# Substitutions in a nanobody directed against a Prosthecochloris FeoC domain protein

The target is the transcriptional regulator HTH-type FeoC domain-containing protein from Prosthecochloris.

Target sequence: MSLVDLKDYLQKRKRVSIGDLSIHFRTSSTALEPMLEHWVRKGSVQKVAHEGCCQGTHVGCSCGGNHQEWYEWTGG

Starting nanobody, numbered sequentially along the chain: QVKLQESGGGLVQPGESLTLSCAVSVRVSSFDLLGWYRQAPGKQREMVASIAGNGLEFYLDSVKGRFTVSRDNTKNTVKLQMNSLKPEDTAIYYCNARREVRGRKLAYWGQGTQVTVSS

Computed backbone of the complex, before any changes:
């Protein structure tokens, strides 16, 4: 697997969670994150704000703190 | 405490080969990702090659086919075989290890070894 394989998958999917990437590539999020950061630095991918979680992370929020990181293809 | 020690850097001519080695003070099988980064003067540090816990290997496009990453669970080492070296490969090369411990993502770095490919 190359870093281009990861980029091509993101280009195809446009927007994908770290959990879906982990399942697809059968590789832990801890292993995938440095590879995703490579493409973030290149400007091809961006890390997006938390999906489906309360803004501000205050008392009464039911997110549980287990929301996934999302990555989006920017076309670079 | 986890310690990483690189060796094998040096000065070579274009087209030559080098093998970098990284001695790891704990079992390499305890990590999610092991690999190599490099930083050339005036540039950002970049991933060069990595190997995941499941054995998948990842390469920077400019080194794919020339560089090979490997780990030896018996010797607790990570190696980078660098073939067909080019002047643009000149950099300080760092060993890196990453794992998650009780929900925390931890990264460990060596001190670096210089690789210089003369033009």
């Amino acid at each position: 697997m190359s870093l281009v394989d990861l980029k091509d998958y993101l280009q195809k999917r446009k927007r994908v969670s770290i959990g879906d990437l982990s399942i697809h590539f059968r590789t832990s999020s801890t292993a995938l994150e440095p590879m995703l950061e490579h493409w973030v630095r290149k400007g091809s991918v961006q890390k997006v704000a938390h999906e489906g979680c309360c803004q501000g992370t205050h008392v009464g929020c039911s997110c549980g703190g287990n929301h996934q990181e999302w990555y989006e293809w920017t076309g670079g | 405490q986890v310690k990483l020690q690189e060796s094998g850097g040096g000065l070579v001519q274009p087209g030559e080969s080098l093998t970098l080695s990284c001695a790891v003070s704990v079992r390499v099988s305890s990590f999610d990702l092991l690999g190599w980064y490099r930083q050339a003067p005036g540039k950002q540090r970049e991933m060069v090659a990595s190997i995941a816990g499941n054995g998948l290997e990842f390469y920077l496009d400019s080194v794919k086919g020339r560089f090979t990453v490997s780990r030896d669970n018996t010797k607790n080492t990570v190696k980078l075989q660098m073939n067909s070296l080019k002047p643009e490969d000149t950099a300080i090369y760092y060993c890196n290890a990453r794992r998650e411990v009780r929900g925390r993502k931890l990264a460990y770095w060596g001190q670096g070894t210089q690789v210089t490919v003369s033009s």

All structures and binding effects described here come from computation rather than measurement.

## Round 1: Asp32His and Ala52Leu

The starting nanobody serves as the template, the best design so far, and receives Asp32His in CDR1 and Ala52Leu in CDR2. Asp32 rests against target Thr30, while Ala52 only grazes target Thr27 and Ala31. The pair is predicted to be a large loss for binding. The variant has no reliable placement on the target and is set aside. Leucine may crowd a space suited to alanine, but the two effects cannot be separated.

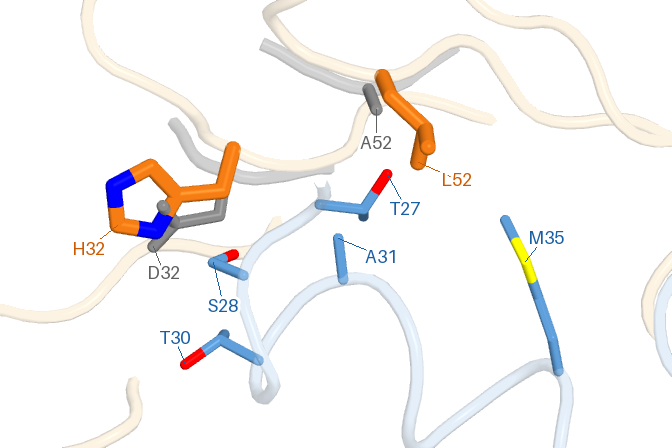
Asp32His and Ala52Leu near target Thr27, Thr30 and Ala31, with old side chains in gray, new ones in orange and target residues in blue. Here and below, any dashes link polar atoms that lie close in one sampled model; the text follows the consensus of the predictions, so the two can differ.

## Round 2: Phe58Asp

Phe58Asp replaces a CDR2 ring that lies against target Met1 and Met35. The resulting binder is a far weaker predicted hit than the template, and its bound arrangement is uncertain. Methionine side chains pair well with aromatic rings, so a short carboxylate probably gives up nonpolar contact while being costly to bury. Phe58 stays.

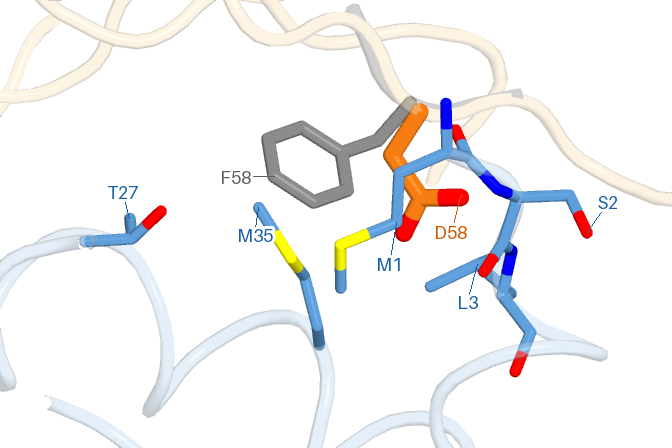
Phe58Asp laid onto the template's pose, with target Met1, Leu3 and Met35.

## Round 3: Ala52Tyr and Glu100Gln

Ala52Tyr enlarges the residue beside target Thr27 and Ala31, and Glu100Gln neutralizes a CDR3 residue that hydrogen-bonds to target Thr30. The variant is predicted to be strongly affinity-lowering and is dropped. No dependable complex emerges. Glutamine can still form hydrogen bonds, which makes the bulky tyrosine a plausible suspect, although this round alone cannot assign the cause.

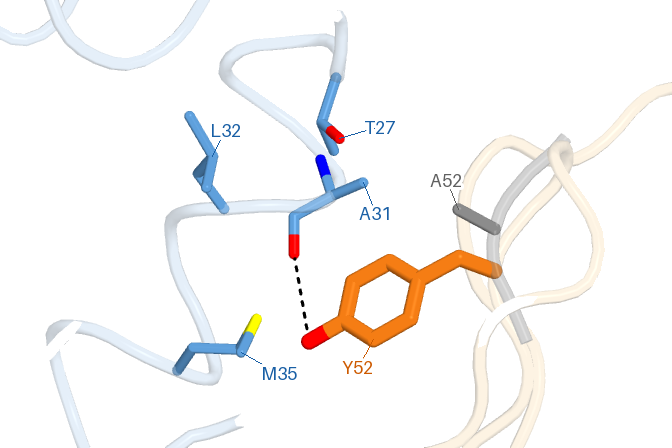
Ala52Tyr with target Thr27, Ala31, Leu32 and Met35.

## Round 4: Ala52Tyr

Ala52Tyr now comes alone, again replacing the methyl group that brushes target Thr27 and Ala31. The prediction flags a possible large loss of affinity, and Ala52 is retained. The nanobody again lacks a clear placement, so tyrosine is sufficient for the loss even with Glu100 intact. Together with the leucine variant, this suggests that there is little room at position 52.

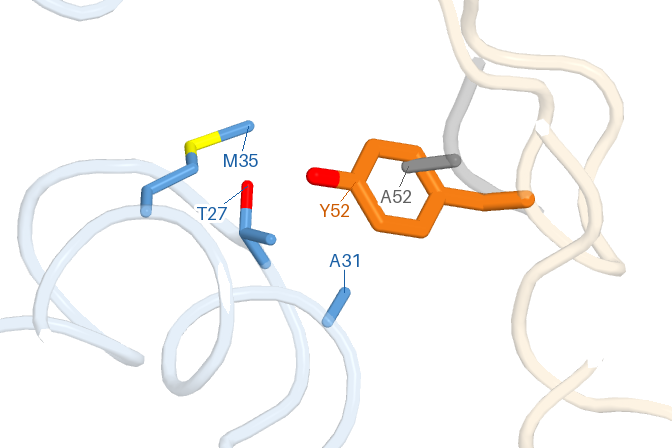
Ala52Tyr with target Thr27, Ala31 and Met35.

## Round 5: Val28Ile and Lys105Arg

Val28Ile alters a CDR1 residue with no persistent target contact, and Lys105Arg alters a CDR3 residue that forms a salt bridge with target Glu33. For this variant, we would expect binding to be stronger than the template's.

Arg105 keeps the bridge to Glu33, adds one to target Glu69 and leans on target Thr30, while Ile28 makes no lasting contact. The broad guanidinium group of arginine can engage neighbouring carboxylates together, which is the likelier explanation, though neither substitution is tested alone. Both enter the template.

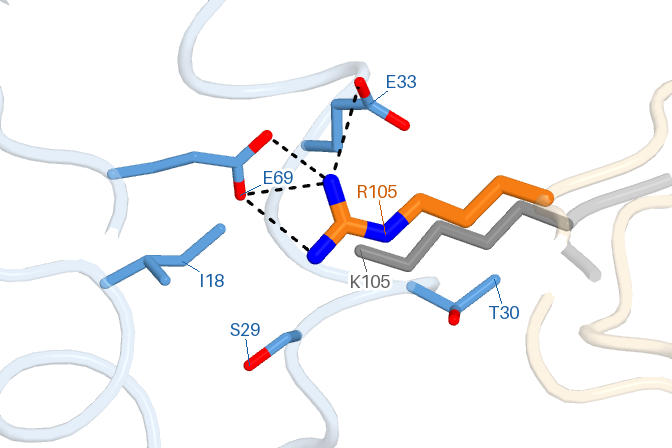
Lys105Arg with target Thr30, Glu33 and Glu69.

## Round 6: Arg105Thr

Arg105Thr puts a short, neutral side chain in place of the arginine that spans target Thr30, Glu33 and Glu69. The substitution weakens predicted binding. Thr105 hydrogen-bonds to Glu33, and binder Arg98 takes up a salt bridge with the same glutamate. However, the bridge to Glu69 disappears, as does the hydrogen bond from binder Glu100 to Thr30. The new contacts apparently compensate only in part, and Arg105 stays.

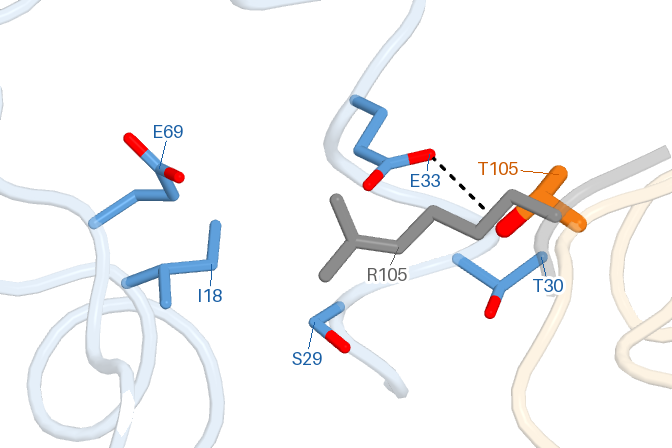
Arg105Thr with target Thr30, Glu33 and Glu69.

## Round 7: Glu57Tyr

Glu57Tyr changes a CDR2 residue whose backbone hydrogen-bonds to the backbone of target Met1. The substitution is computed to be roughly binding-neutral, and the template keeps Glu57. Tyr57 makes only glancing contact with Met1. Since the original interaction runs through the main chain, the identity of this side chain probably matters little.

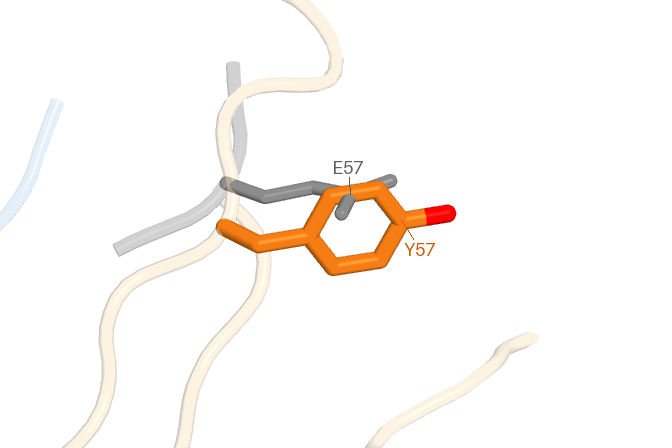
Glu57Tyr, with no target residue close enough to be drawn.

## Round 8: Arg105Leu

Arg105Leu makes the binder's partner for target Glu33 and Glu69 nonpolar. This binder is modelled as a much weaker hit than the template and is discarded. Its contacts cannot be assigned with confidence. The series suggests that this acidic patch rewards charge and polarity: arginine bridges both glutamates, lysine bridges Glu33, threonine offers a hydrogen bond, and leucine can supply neither kind of interaction.

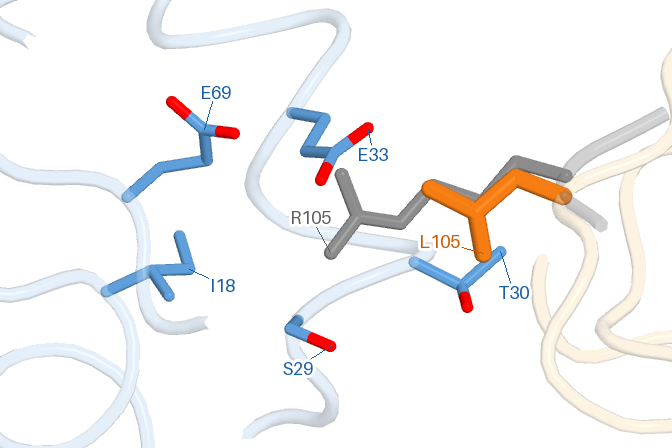
Arg105Leu with target Thr30, Glu33 and Glu69.

## Round 9: Phe58Arg and Tyr59Phe

Phe58Arg and Tyr59Phe alter adjacent CDR2 residues. Phe58 contacts target Met1 and Met35, while Tyr59 forms backbone-to-backbone hydrogen bonds with target Met1 and Leu3. The prediction classes the variant as strongly affinity-lowering, so neither substitution is kept. No convincing bound structure results. Phenylalanine could in principle preserve the backbone bonds, so the charge at position 58 is the likelier cause, in line with Phe58Asp, although it is not isolated here.

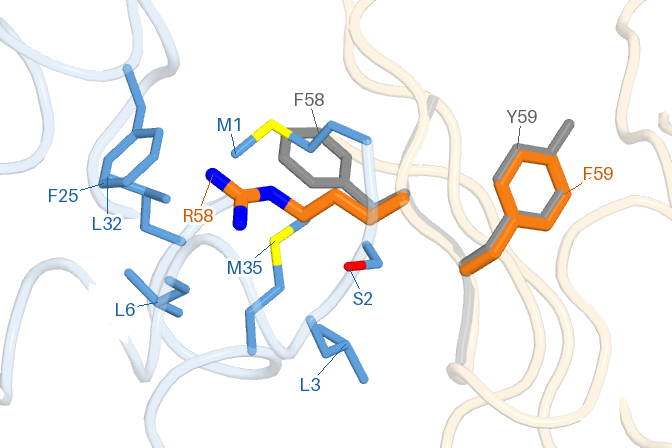
Phe58Arg and Tyr59Phe laid onto the template's pose, with target Met1, Ser2, Leu3 and Met35.

## Round 10: Asp32Ser

Asp32Ser shortens and neutralizes the CDR1 residue lying against target Thr30. The computation points to a possible loss of affinity, and Asp32 remains. Ser32 still touches Thr30, so the contacts do not explain the difference.

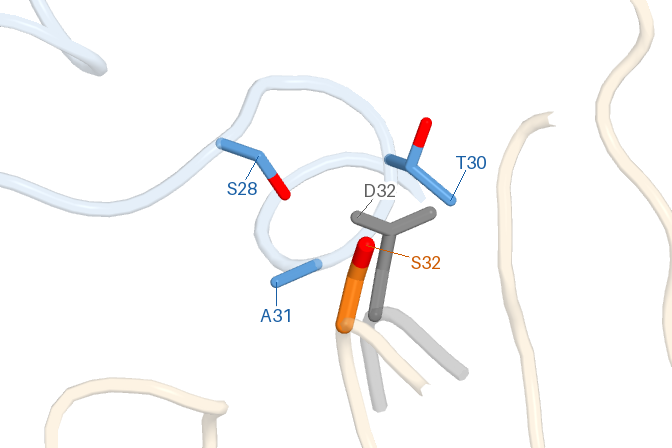
Asp32Ser with target Ser28, Thr30 and Ala31.

## Round 11: Asn54Ser

Asn54Ser shortens a CDR2 side chain that hydrogen-bonds to the backbone of target Arg26. We would expect this variant to bind more strongly than the template.

Ser54 instead sits against target Thr27 and hydrogen-bonds to it. Nearby, binder Leu56 gains contact with target Met1 and Phe25, and binder Phe58 with target Leu32. The smaller residue may let CDR2 settle more closely onto this nonpolar surface. Ser54 is carried forward.

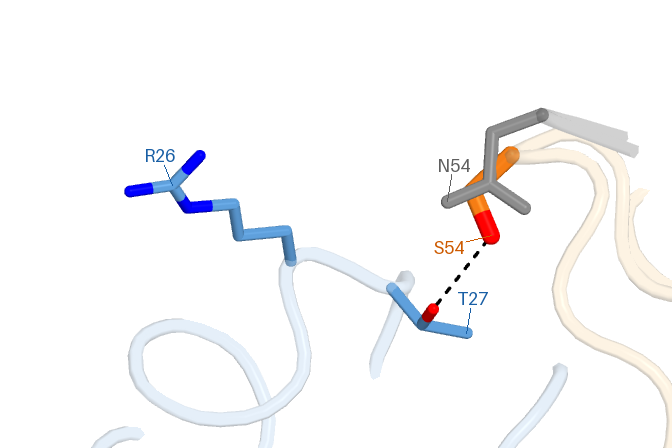
Asn54Ser with target Arg26 and Thr27.

## Round 12: Leu33Phe and Leu56Arg

Leu33Phe enlarges a CDR1 residue nestled against target Ala31, Pro34 and Met35, while Leu56Arg introduces charge where CDR2 meets target Met1 and Phe25. Together they greatly weaken predicted binding, and both leucines stay. The variant has no well-defined bound position. A rigid ring may fit poorly against the target helix, arginine may suit the nonpolar patch badly, or both may contribute.

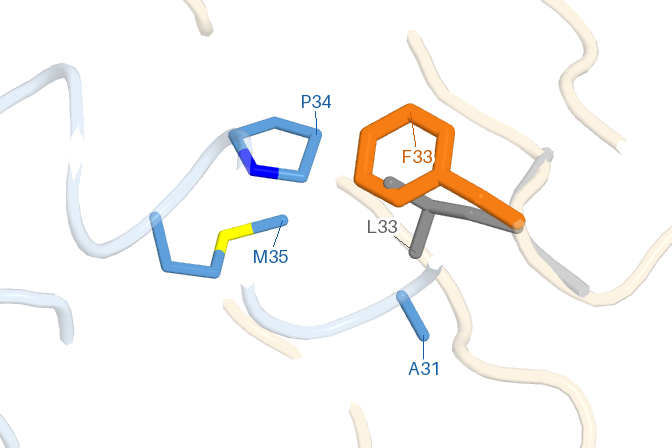
Leu33Phe laid onto the template's pose, with target Ala31, Pro34 and Met35.

## Round 13: Arg98Tyr

Arg98Tyr replaces a CDR3 arginine that rests on target Pro34. The substitution is a large predicted loss for binding and is not adopted. No trustworthy complex is available to show why. Aromatic rings often stack well on proline, but that general preference is evidently not enough for tyrosine here.

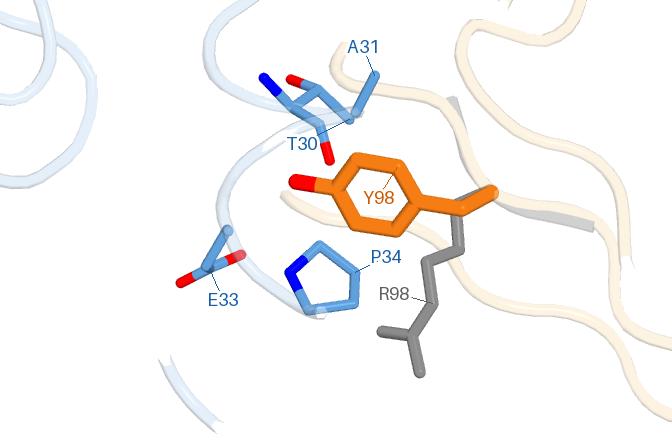
Arg98Tyr laid onto the template's pose, with target Thr30, Glu33 and Pro34.

## Round 14: Asp32Tyr and Ser50His

Asp32Tyr and Ser50His add rings to CDR1 and CDR2. In the current template, Asp32 hydrogen-bonds to target Ser28 and touches target Thr30, while Ser50 just reaches target Met35. The binder with both is a weaker predicted hit than the template, which stands.

Tyr32 contacts target Thr30 and Ala31 but lacks the bond to Ser28, and His50 presses against Met35. Binder Leu56 trades target Phe25 for Thr27, binder Leu33 loses Ala31, and framework Met47 loses target Leu3. The larger residues seem to make their contacts at the expense of existing ones, though their individual shares are unknown.

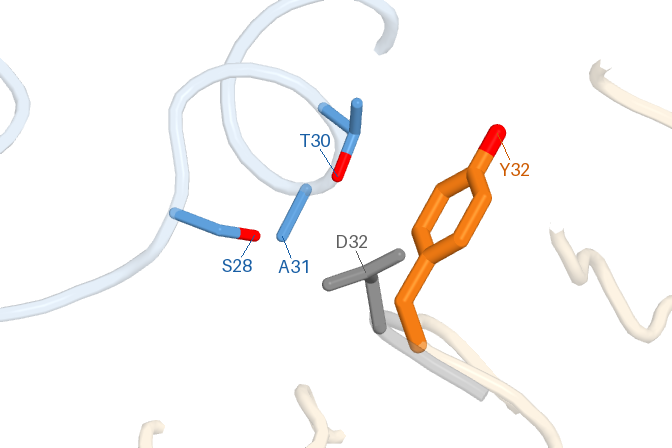
Asp32Tyr with target Ser28, Thr30 and Ala31.

## Round 15: Tyr59Trp

Tyr59Trp enlarges the CDR2 residue whose main chain pairs with those of target Met1 and Leu3. Binding is expected to be stronger than the template's.

Trp59 preserves the backbone hydrogen bonds and also lies against target Met1 and Ser2. Framework Lys64 loses its contact with Ser2 and a salt bridge with target Asp5. The broader indole ring probably covers the target's N-terminus well enough to outweigh those losses, and Trp59 joins the template.

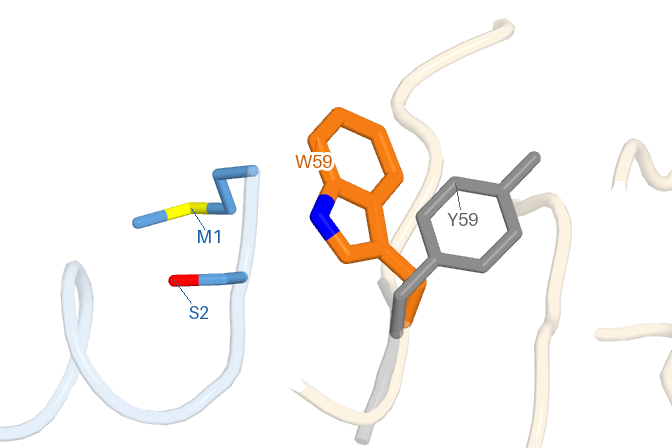
Tyr59Trp with target Met1 and Ser2.

## Round 16: Ser54Asn

Ser54Asn restores the original residue in place of the serine bonded to target Thr27. The reversion is flagged as a possible loss of predicted affinity. Asn54 returns to the backbone of target Arg26, supporting the inference that a small side chain directed at Thr27 fits better, with either tyrosine or tryptophan at binder position 59. Ser54 stays.

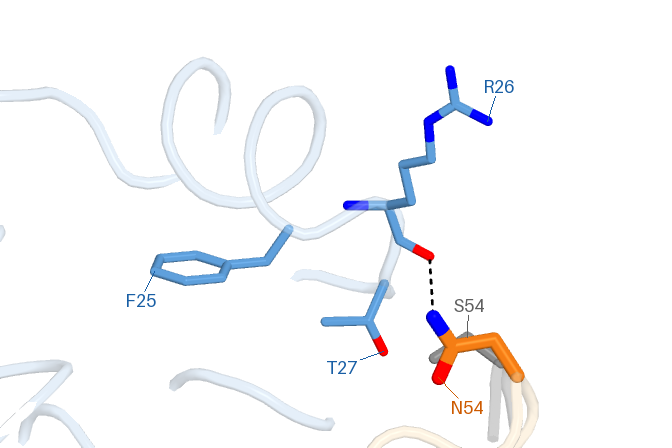
Ser54Asn with target Phe25, Arg26 and Thr27.

## Round 17: Arg98Trp

Arg98Trp places an indole where the CDR3 arginine meets target Pro34. We would expect binding on par with the template's, and Arg98 is retained.

Trp98 maintains the proline contact, while binder Leu33 loses target Met35 and binder Arg105 comes near the like-charged target Lys47. A positive charge at position 98 thus appears dispensable. The contacts do not reveal why tryptophan is tolerated when tyrosine is not.

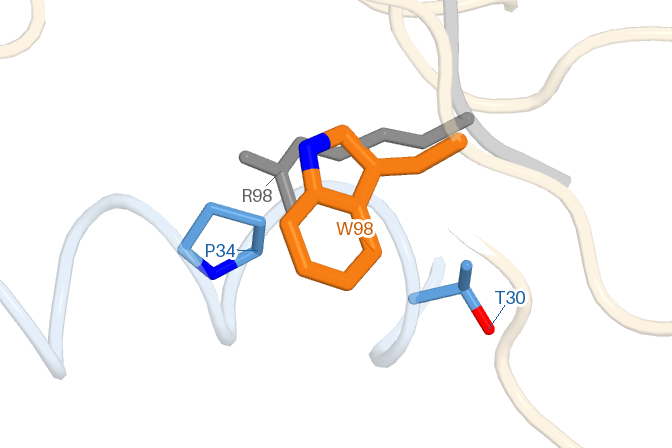
Arg98Trp with target Thr30 and Pro34.

## Round 18: Ser50Ile and Ser54Glu

Ser50Ile adds a branched side chain where serine skims target Met35, and Ser54Glu puts a longer, acidic one where serine bonds to target Thr27. The variant is computed to be strongly affinity-lowering and is not kept. Its placement on the target is unresolved. Either substitution could crowd CDR2, which would agree with the earlier variants carrying larger residues at these positions.

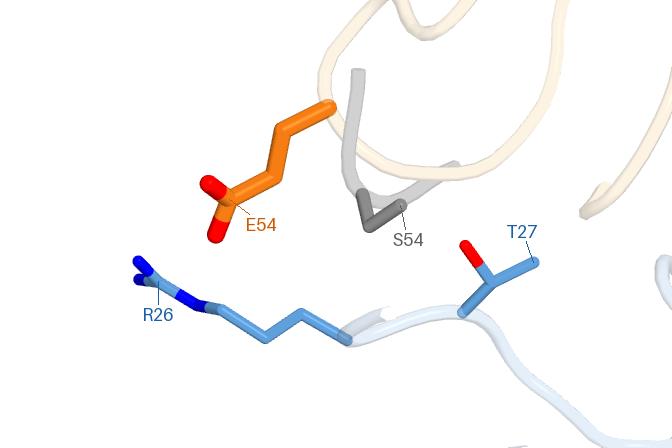
Ser54Glu with target Arg26 and Thr27.

## The design with Val28Ile, Asn54Ser, Tyr59Trp and Lys105Arg

The best design overall is the template established in round 15. It is predicted to bind far better than the starting nanobody, and its interface is modelled with confidence.

Final sequence: QVKLQESGGGLVQPGESLTLSCAVSVRISSFDLLGWYRQAPGKQREMVASIAGSGLEFWLDSVKGRFTVSRDNTKNTVKLQMNSLKPEDTAIYYCNARREVRGRRLAYWGQGTQVTVSS

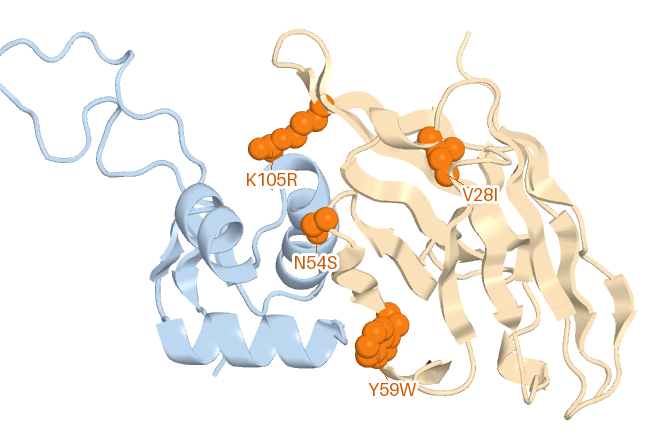
The whole final complex, with the target in pale blue, the binder in pale orange and side chains that differ from the start as orange spheres.

## What the predictions favor against this target

The predictions favor a nonpolar binder surface over the target's N-terminus and the helix carrying Ala31, Leu32, Pro34 and Met35. Binder Leu33, Met47, Leu56 and Phe58 supply that surface. Binder positions 57 and 59 pair with the N-terminal backbone, with tryptophan preferred over tyrosine at 59. Framework Asp61, which is never varied, adds hydrogen bonds to target Ser2 and the backbone of target Val4.

Around this core, they favor specific polar partners on the binder: Arg105 for target Glu33 and Glu69, the small Ser54 for target Thr27, and Asp32 beside target Ser28 and Thr30. Binder Glu100 also bonds to Thr30, although its contribution is not isolated. Arginine or tryptophan at binder position 98 can cover target Pro34.

The predictions disfavor charge at binder position 58, uncharged residues at 105, bulk at 52 and tyrosine at 98. Larger residues at 33 and 50, glutamate at 54 and arginine at 56 also warrant caution, though that evidence comes only from paired substitutions. Overall, they favor modest changes that preserve a side chain's chemical character while adjusting its reach.